Client: A phenylalanine stands out at this site, on a loop between two strands of the target, a GMP phosphodiesterase delta subunit domain-containing protein. I have a 64-residue minibinder for it.

Target sequence: MGAGGKGDRSERHAGRESPPPQDMSRTVKEWTPEECLNLTSPADSYLCPLSANTFGIEFLEFRIREMEGAQRELYNVKKPDDAPSEPIVDIPPELEDQYRLIQYNFPSEFLKAKTIGTSLVFSVGNNEVPSFRMIERHYFKDRLLKSFDFTLGFCMPNSRNTWEVIYTLPELDPDLESEMIDSPFETRSDSYYFVGNKMVMHNKAEYAYSD

Starting binder: MITIRFKKKNDDGDTAINTFEFDPDLVKESIAELIQKILDEFGKPIAVIYKDEDGKLVVEIPKD

The predicted pose of the binder on its target:
């Protein structure tokens, strides 16, 4: 559980974003860190557009490992060093959310881990990021399982950064664990990324656990 | 390239390890000023990795 929406679906939007949309006919709510920390269930929709990423933040590699024993690697996705730049595909707005969603299929023994470590490698565009913060919330249906709030601090322009997070997983009673296994993709996470109080990225993920 | 690693805990006791990697030849400001800015923001590093004047890789583990 602790992957967050960092997996292998973000490649469709690895490049620089286009100019911000010019929707002058309506006000879009801007969610604050405090508001996201108070959500008791998964967000109903994505809380910011892809164009909110005005700092050119690009996720390059994501790894998950157990922190106990031999620290077995459980997940690894990496953008190839020589991967061709793919143009951003013009996705109809009504389909954007469907293309952004990440679904994970993990072995059910992942639910037994007490502590996992994640490693996220990301690059930053031409502007310094004054303060980079991640809030990530994990739910089963409408029950909050765990909330994470990490502030990395500033990121240099044109930098490559590795952010490792060691997650203490919630203790699951056997009945809850069985329900999660029996209810594929009803375990969900929201990962919110902020520069200061402005949300720049929102990743959503769904999880299935099977033998 | 200079690599600096920091360890940080959040209020819940969860741990993050940050690794910064930058090319000092691409930095417009004084390297000393940049390093001091990083230390002021992130505190004491757990490792610093760079190449010396002879091109050899140096790994420094600051002592407590």
């Amino acid at each position: 559980m602790g992957a967050g929406g960092k997996g292998d679906r973000s490649e469709r939007h690895a490049g620089r974003e286009s100019p911000p949309p010019q929707d002058m006919s309506r006000t879009v709510k801007e969610w604050t860190p405090e508001e996201c920390l108070n959500l008791t269930s998964p967000a109903d929709s994505y809380l910011c557009p892809l164009s909110a990423n005005t700092f050119g933040i690009e996720f390059l590699e994501f790894r998950i490992r157990e922190m106990e024993g031999a620290q077995r690697e459980l997940y690894n996705v990496k953008k190839p060093d020589d991967a061709p730049s793919e143009p951003i595909v013009d996705i109809p707005p009504e389909l954007e959310d469907q293309y952004r969603l990440i679904q994970y299929n993990f072995p059910s023994e992942f639910l037994k881990a007490k502590t996992i470590g994640t490693s996220l490698v990301f690059s930053v565009g031409n502007n310094e990021v004054p303060s980079f913060r991640m809030i990530e919330r994990h739910y089963f249906k409408d029950r909050l399982l765990k909330s994470f709030d990490f502030t990395l601090g500033f990121c240099m322009p044109n930098s490559r950064n590795t952010w490792e997070v060691i997650y203490t997983l919630p203790e699951l009673d056997p009945d809850l664990e069985s329900e999660m296994i029996d209810s594929p993709f009803e375990t969900r996470s929201d990962s919110y990324y902020f520069v200061g109080n402005k949300m720049v990225m929102h990743n959503k993920a769904e999880y299935a656990y099977s033998d | 390239m200079i690599t600096i690693r920091f360890k940080k805990k959040n209020d819940d006791g969860d741990t993050a390890i940050n690794t910064f990697e930058f090319d000092p030849d691409l930095v417009k400001e004084s390297i000393a000023e940049l390093i001091q800015k990083i230390l002021d923001e992130f505190g004491k590093p757990i490792a610093v990795i760079y190449k010396d004047e002879d091109g050899k890789l140096v790994v420094e583990i600051p002592k407590d």

Consultant: That is the target's Phe154; residues numbered above 100 are always the target's, and the rest are the binder's. All structures and outcomes here come from computed comparisons, not measurements. The starting design, whose placement on the target is uncertain, is our first running best.

Client: If we swap in Arg5Ala, Val27Pro and Phe42Tyr, does the binder hold on any differently?

Consultant: Yes, it is predicted to lose hold. The mutant removes a charge from the first strand, stiffens a loop and adds a hydroxyl on the helix. Neither version docks reliably, so contacts cannot explain the decline.

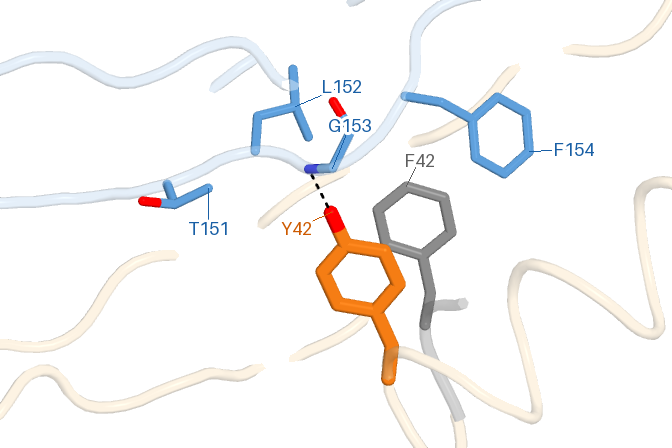
Phe42Tyr near the target's Leu152 and Phe154, with the old side chain gray, the new one orange and target residues blue. The close-ups each come from a single predicted structure, whose polar contacts are dashed; a bond that most other predictions lack is treated as absent in the text.

Client: Suppose someone swaps in Thr19Gln, Phe20Thr and Phe42Leu. Is that an upgrade?

Consultant: No, the prediction is more of a wash. Aromatic rings leave the second strand and the helix, and position 19 gets a longer polar side chain, but the placement stays uncertain. We keep the starting design.

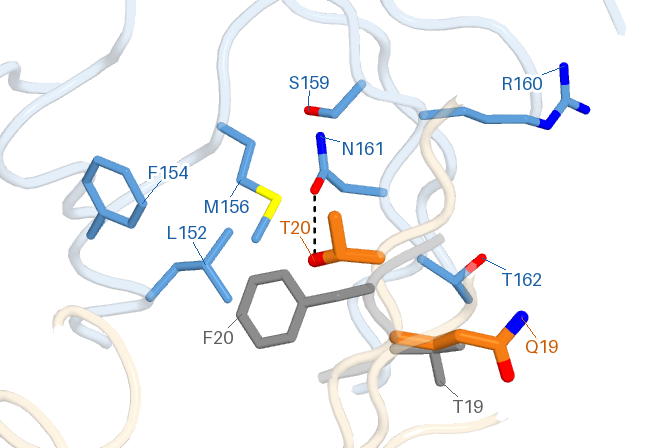
Phe20Thr and Thr19Gln with the target's Phe154, Asn161 and Thr162.

Client: With Ile17His, Thr19Leu and Phe22Met, would it lose grip?

Consultant: Yes, its modelled grip loosens. All three lie along the second strand. Losing the strand-friendly, beta-branched isoleucine and threonine might matter, but there is no dependable complex to check that against.

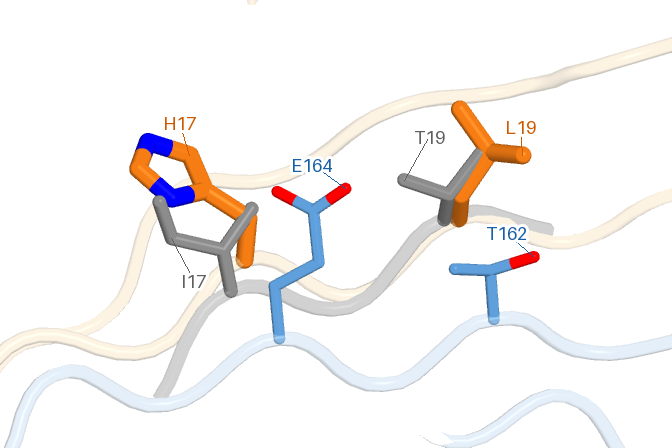
Ile17His and Thr19Leu with the target's Thr162 and Glu164.

Client: Does the hold change with Thr15Ile, Phe20Met and Leu34Ile?

Consultant: Yes, it is predicted to hold on far better, and this becomes the running best. The binder now has a well-defined position. Ile15 hydrogen-bonds backbone to backbone with the target's Ile166, pairing the second strand with the target's sheet. Ile34 on the helix rests against Met156, while Met20 only grazes Arg160 and Asn161. Isoleucine suits a strand, and flexible methionine may fit where a ring cannot, but no single swap can take the credit.

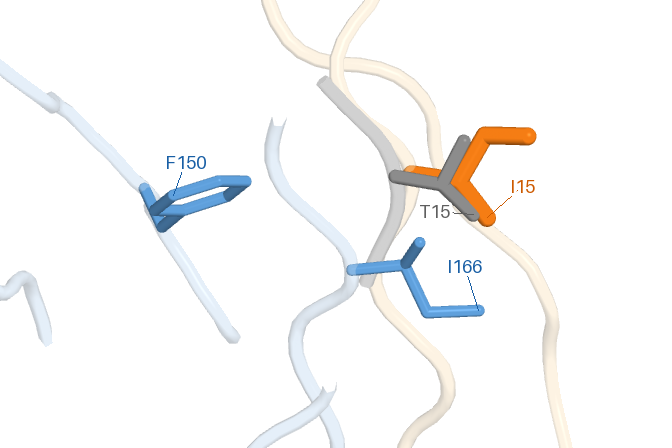
Thr15Ile with the target's Phe150 and Ile166.

Client: Would Ala16Ser be an upgrade for binding?

Consultant: Yes, a predicted upgrade, and we carry it forward. On the second strand, Ala16 lies against the target's Phe150, whereas Ser16 meets Val165. The binder's Asn10 also loses touch with Phe150. Serine stays small and suits a strand somewhat better than alanine, but the contacts offer no clear reason for the gain.

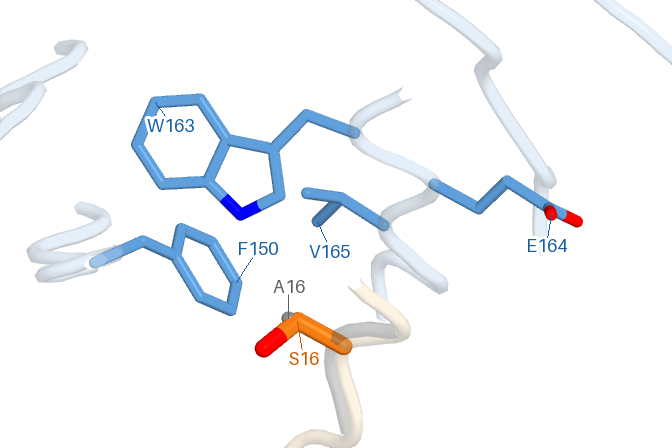
Ala16Ser with the target's Phe150 and Val165.

Client: Would a mutant with Asn18Glu, Ile34Arg and Ile38Ala lose grip?

Consultant: Yes, its predicted grip loosens sharply, and it no longer docks convincingly. In the running best, Asn18 leans on the target's Leu152, while the helix sets Ile34 against Met156 and Ile38 against Phe154. Bringing charges to this greasy surface and trimming an isoleucine probably spoils the fit, though the shares of blame are unknown.

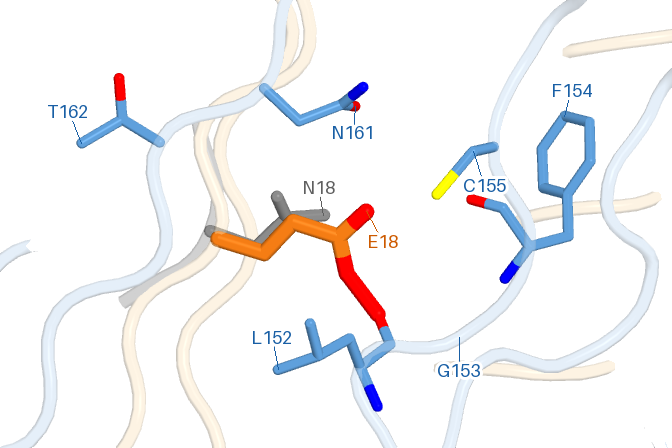
Asn18Glu with the target's Leu152, Phe154 and Asn161.

Client: If we swap in Phe22Val alone, does it hold differently?

Consultant: Yes, it loses a great deal of its computed hold. Phe22, on the second strand, reaches the target's Met156 and Ser159; valine reaches only Met156. Elsewhere Asn10 regains Phe150, Asn18 hydrogen-bonds to Asn161 and Met20 meets Met156, yet these do not compensate. The broad ring seems to fill space that valine cannot.

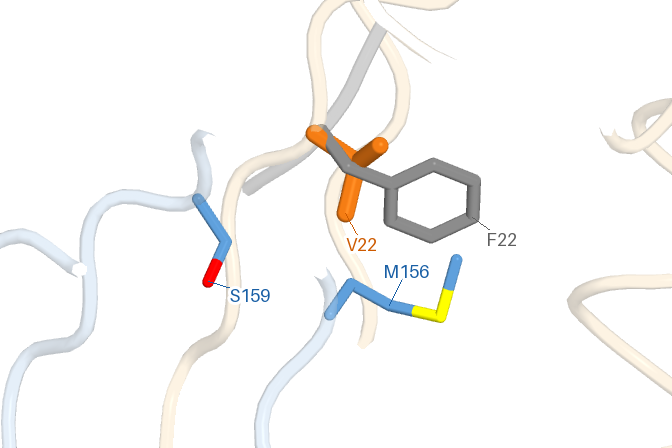
Phe22Val with the target's Met156 and Ser159.

Client: Suppose someone swaps in Met20His. Is that an upgrade?

Consultant: No, a large predicted downgrade. Where methionine only brushes the target's Arg160 and Asn161, histidine touches Leu152 and hydrogen-bonds to Asn161. Ser16 gains a hydrogen bond to Trp163, and Asp14 trades its bond to Thr168 for contact with Tyr167. The added contacts don't explain the loss; perhaps a rigid, polar ring is costly to bury beside Leu152.

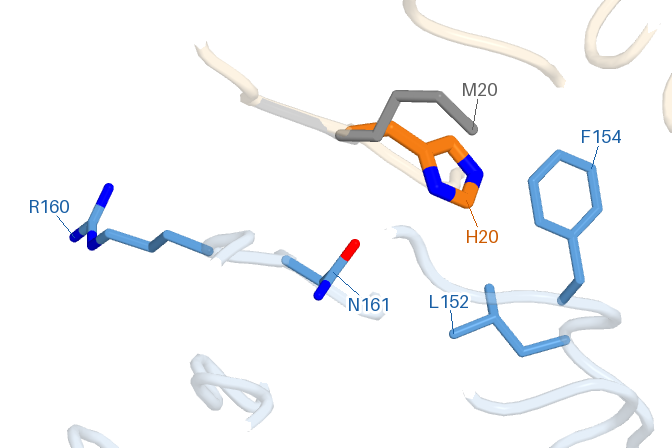
Met20His with the target's Leu152, Arg160 and Asn161.

Client: Would Phe22Leu with Phe42Trp cost it grip?

Consultant: Yes, its grip is expected to loosen. Leu22 keeps the target's Met156 and Ser159. On the helix, Phe42 covers Leu152, Gly153 and Phe154, but tryptophan retains only Leu152, adding a hydrogen bond to its backbone. Val27 loses Met156 as Met20 gains it, and Asp14 again shifts from Thr168 to Tyr167. The larger ring may fit the loop poorly, though leucine could also be responsible.

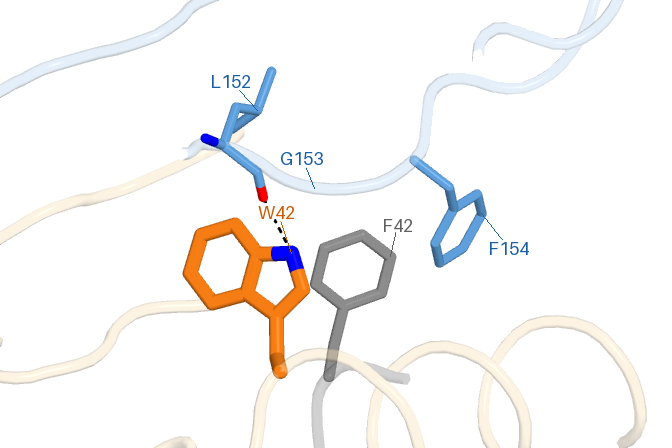
Phe42Trp with the target's Leu152, Gly153 and Phe154.

Client: Do Thr3Ile and Asp14Glu change how it holds?

Consultant: Yes, it holds on better in the prediction, making this the running best. Position 3, on the first strand, has no lasting target contact either way. Glu14 stays against the target's Phe150 but lacks aspartate's hydrogen bond to Thr168. Meanwhile Lys8 hydrogen-bonds to the backbone of Leu152, and Asn10 bonds to the backbone of Asp149 and touches Phe150. The first strand appears better seated, which either swap could cause.

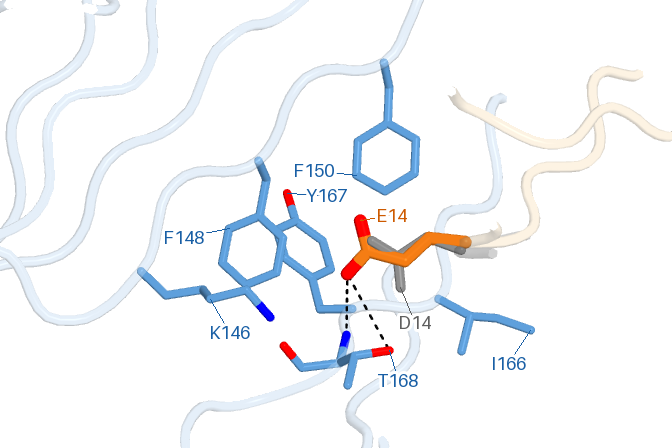
Asp14Glu with the target's Phe150 and Thr168.

Client: Would swapping in Thr19Glu be an upgrade?

Consultant: No, a predicted downgrade. Both residues pair through the backbone with the target's Thr162, but the mutant loses the salt bridge from the binder's Arg5 to the target's Glu164. The new negative charge may repel Glu164 or draw Arg5 away.

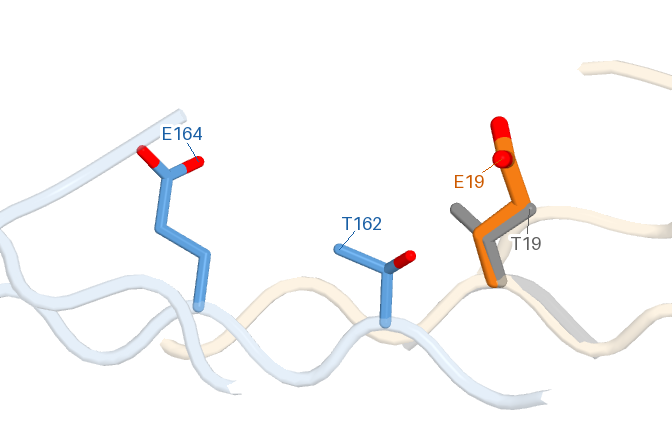
Thr19Glu with the target's Thr162 and Glu164.

Client: If the Asn18Val mutant were made, would it lose grip?

Consultant: No, its modelled grip stays about the same. Asparagine and valine both nestle against the target's Leu152, suggesting that a compact neutral side chain suffices, polar or not. We keep Asn18.

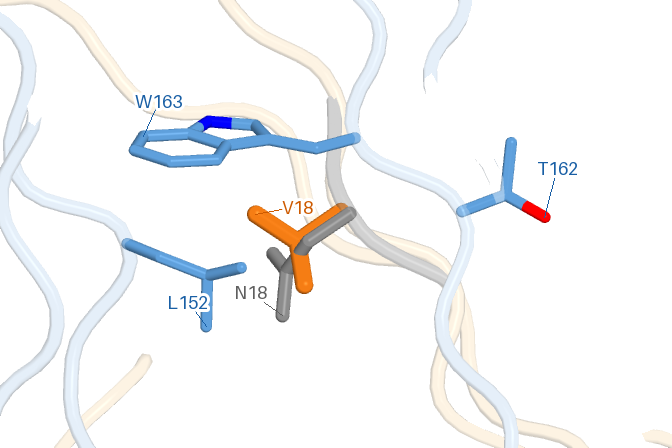
Asn18Val with the target's Leu152 and Trp163.

Client: If we swap in Ile17Lys, Asn18Val and Ile49Lys together, does it hold any differently?

Consultant: Not really; the prediction is much as before. Lys17 preserves the backbone pairing with the target's Glu164 and also lies against that residue, though no salt bridge appears. Val18 still meets Leu152, and position 49, on the third strand, makes no consistent contact. Backbone pairing can accept different side chains, which may explain the tolerance. The running best is unchanged.

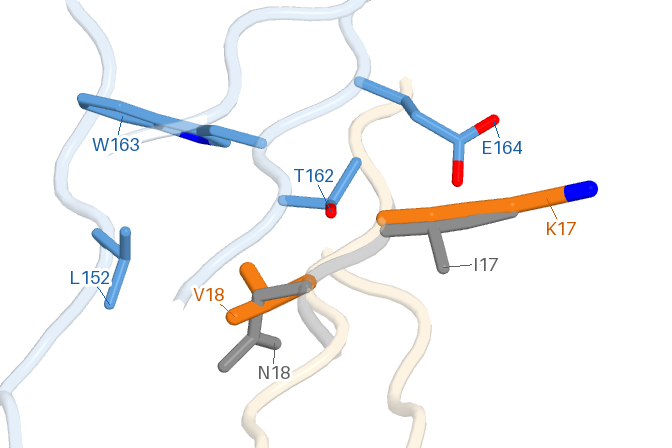
Ile17Lys and Asn18Val with the target's Leu152 and Glu164.

Client: Suppose someone swaps in Glu14Gly, Phe22Gln and Lys37Glu. Is that an upgrade?

Consultant: No, a steep predicted downgrade, with no trustworthy placement left. Glycine removes the side chain that meets the target's Phe150, and glutamine puts a polar group where the ring meets Met156 and Ser159. Lys37, on the helix, lies against Phe154 and forms a salt bridge with Glu128, which glutamate would be expected to repel. Any of these could contribute.

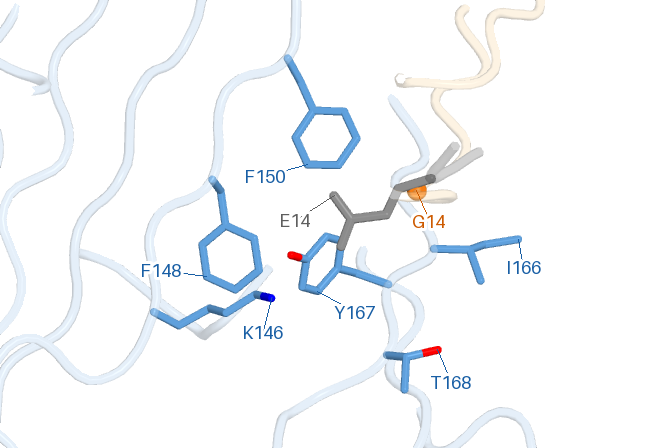
Glu14Gly with the target's Phe148, Phe150 and Ile166.

Client: Would it lose grip with Phe6Tyr, Lys7Glu and Ile17Lys?

Consultant: Yes, its predicted grip loosens greatly. Tyr6 hydrogen-bonds to the backbone of the target's Phe154, where phenylalanine has no regular contact. Position 7 makes none in either form, and Lys17 stays paired with Glu164. Ser16 gains a bond to Trp163, Asn18 bonds to Asn161 and Met20 meets Phe154, but Lys8 loses its bonds to the backbones of Thr151 and Leu152. Since Ile17Lys is tolerated in another combination, suspicion falls on the first-strand swaps, which may displace Lys8.

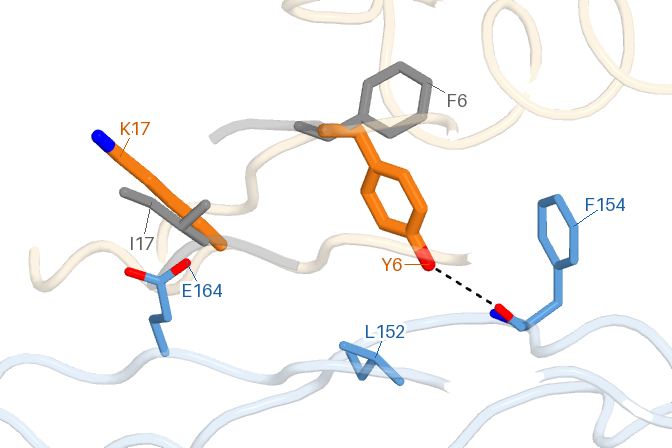
Ile17Lys and Phe6Tyr with the target's Leu152, Phe154 and Glu164.

Client: Which design is best overall?

Consultant: The one carrying Thr3Ile, Asp14Glu, Thr15Ile, Ala16Ser, Phe20Met and Leu34Ile. It is predicted to bind far better than the start, with a well-defined interface.

Final binder: MIIIRFKKKNDDGEISINTMEFDPDLVKESIAEIIQKILDEFGKPIAVIYKDEDGKLVVEIPKD

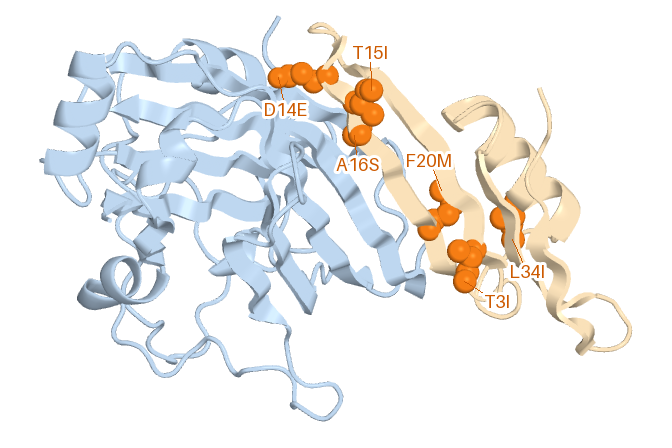
The whole final complex, with the target pale blue, the binder pale orange and side chains that differ from the start as orange spheres.

Client: So what does this target want from a binder?

Consultant: The predictions favor a strand that extends its sheet, with binder positions 15, 17, 19 and 21 pairing through the backbone with Ile166, Glu164, Thr162 and Arg160. Along that strand they favor Glu14 and a small serine at 16 against Phe150, a compact neutral residue at 18 against Leu152, and flexible methionine at 20.

They also favor hydrophobic cover for the target's loop: Phe22, Val27 and Ile34 around Met156, and Ile38 and Phe42 on Phe154. At the margins, positive Arg5 and Lys37 meet Glu164 and Glu128, while Lys8 and Asn10 hydrogen-bond to the target's backbone.

They argue against valine at 22, histidine at 20 and glutamate at 19. Less certainly, because those swaps come in groups, they discourage charges at 18 and 34, trimming 38, enlarging 42, reversing the charge at 37 and disturbing the strand around Lys8. An extra hydrogen bond is no guarantee of a better prediction, especially when existing contacts are lost with it.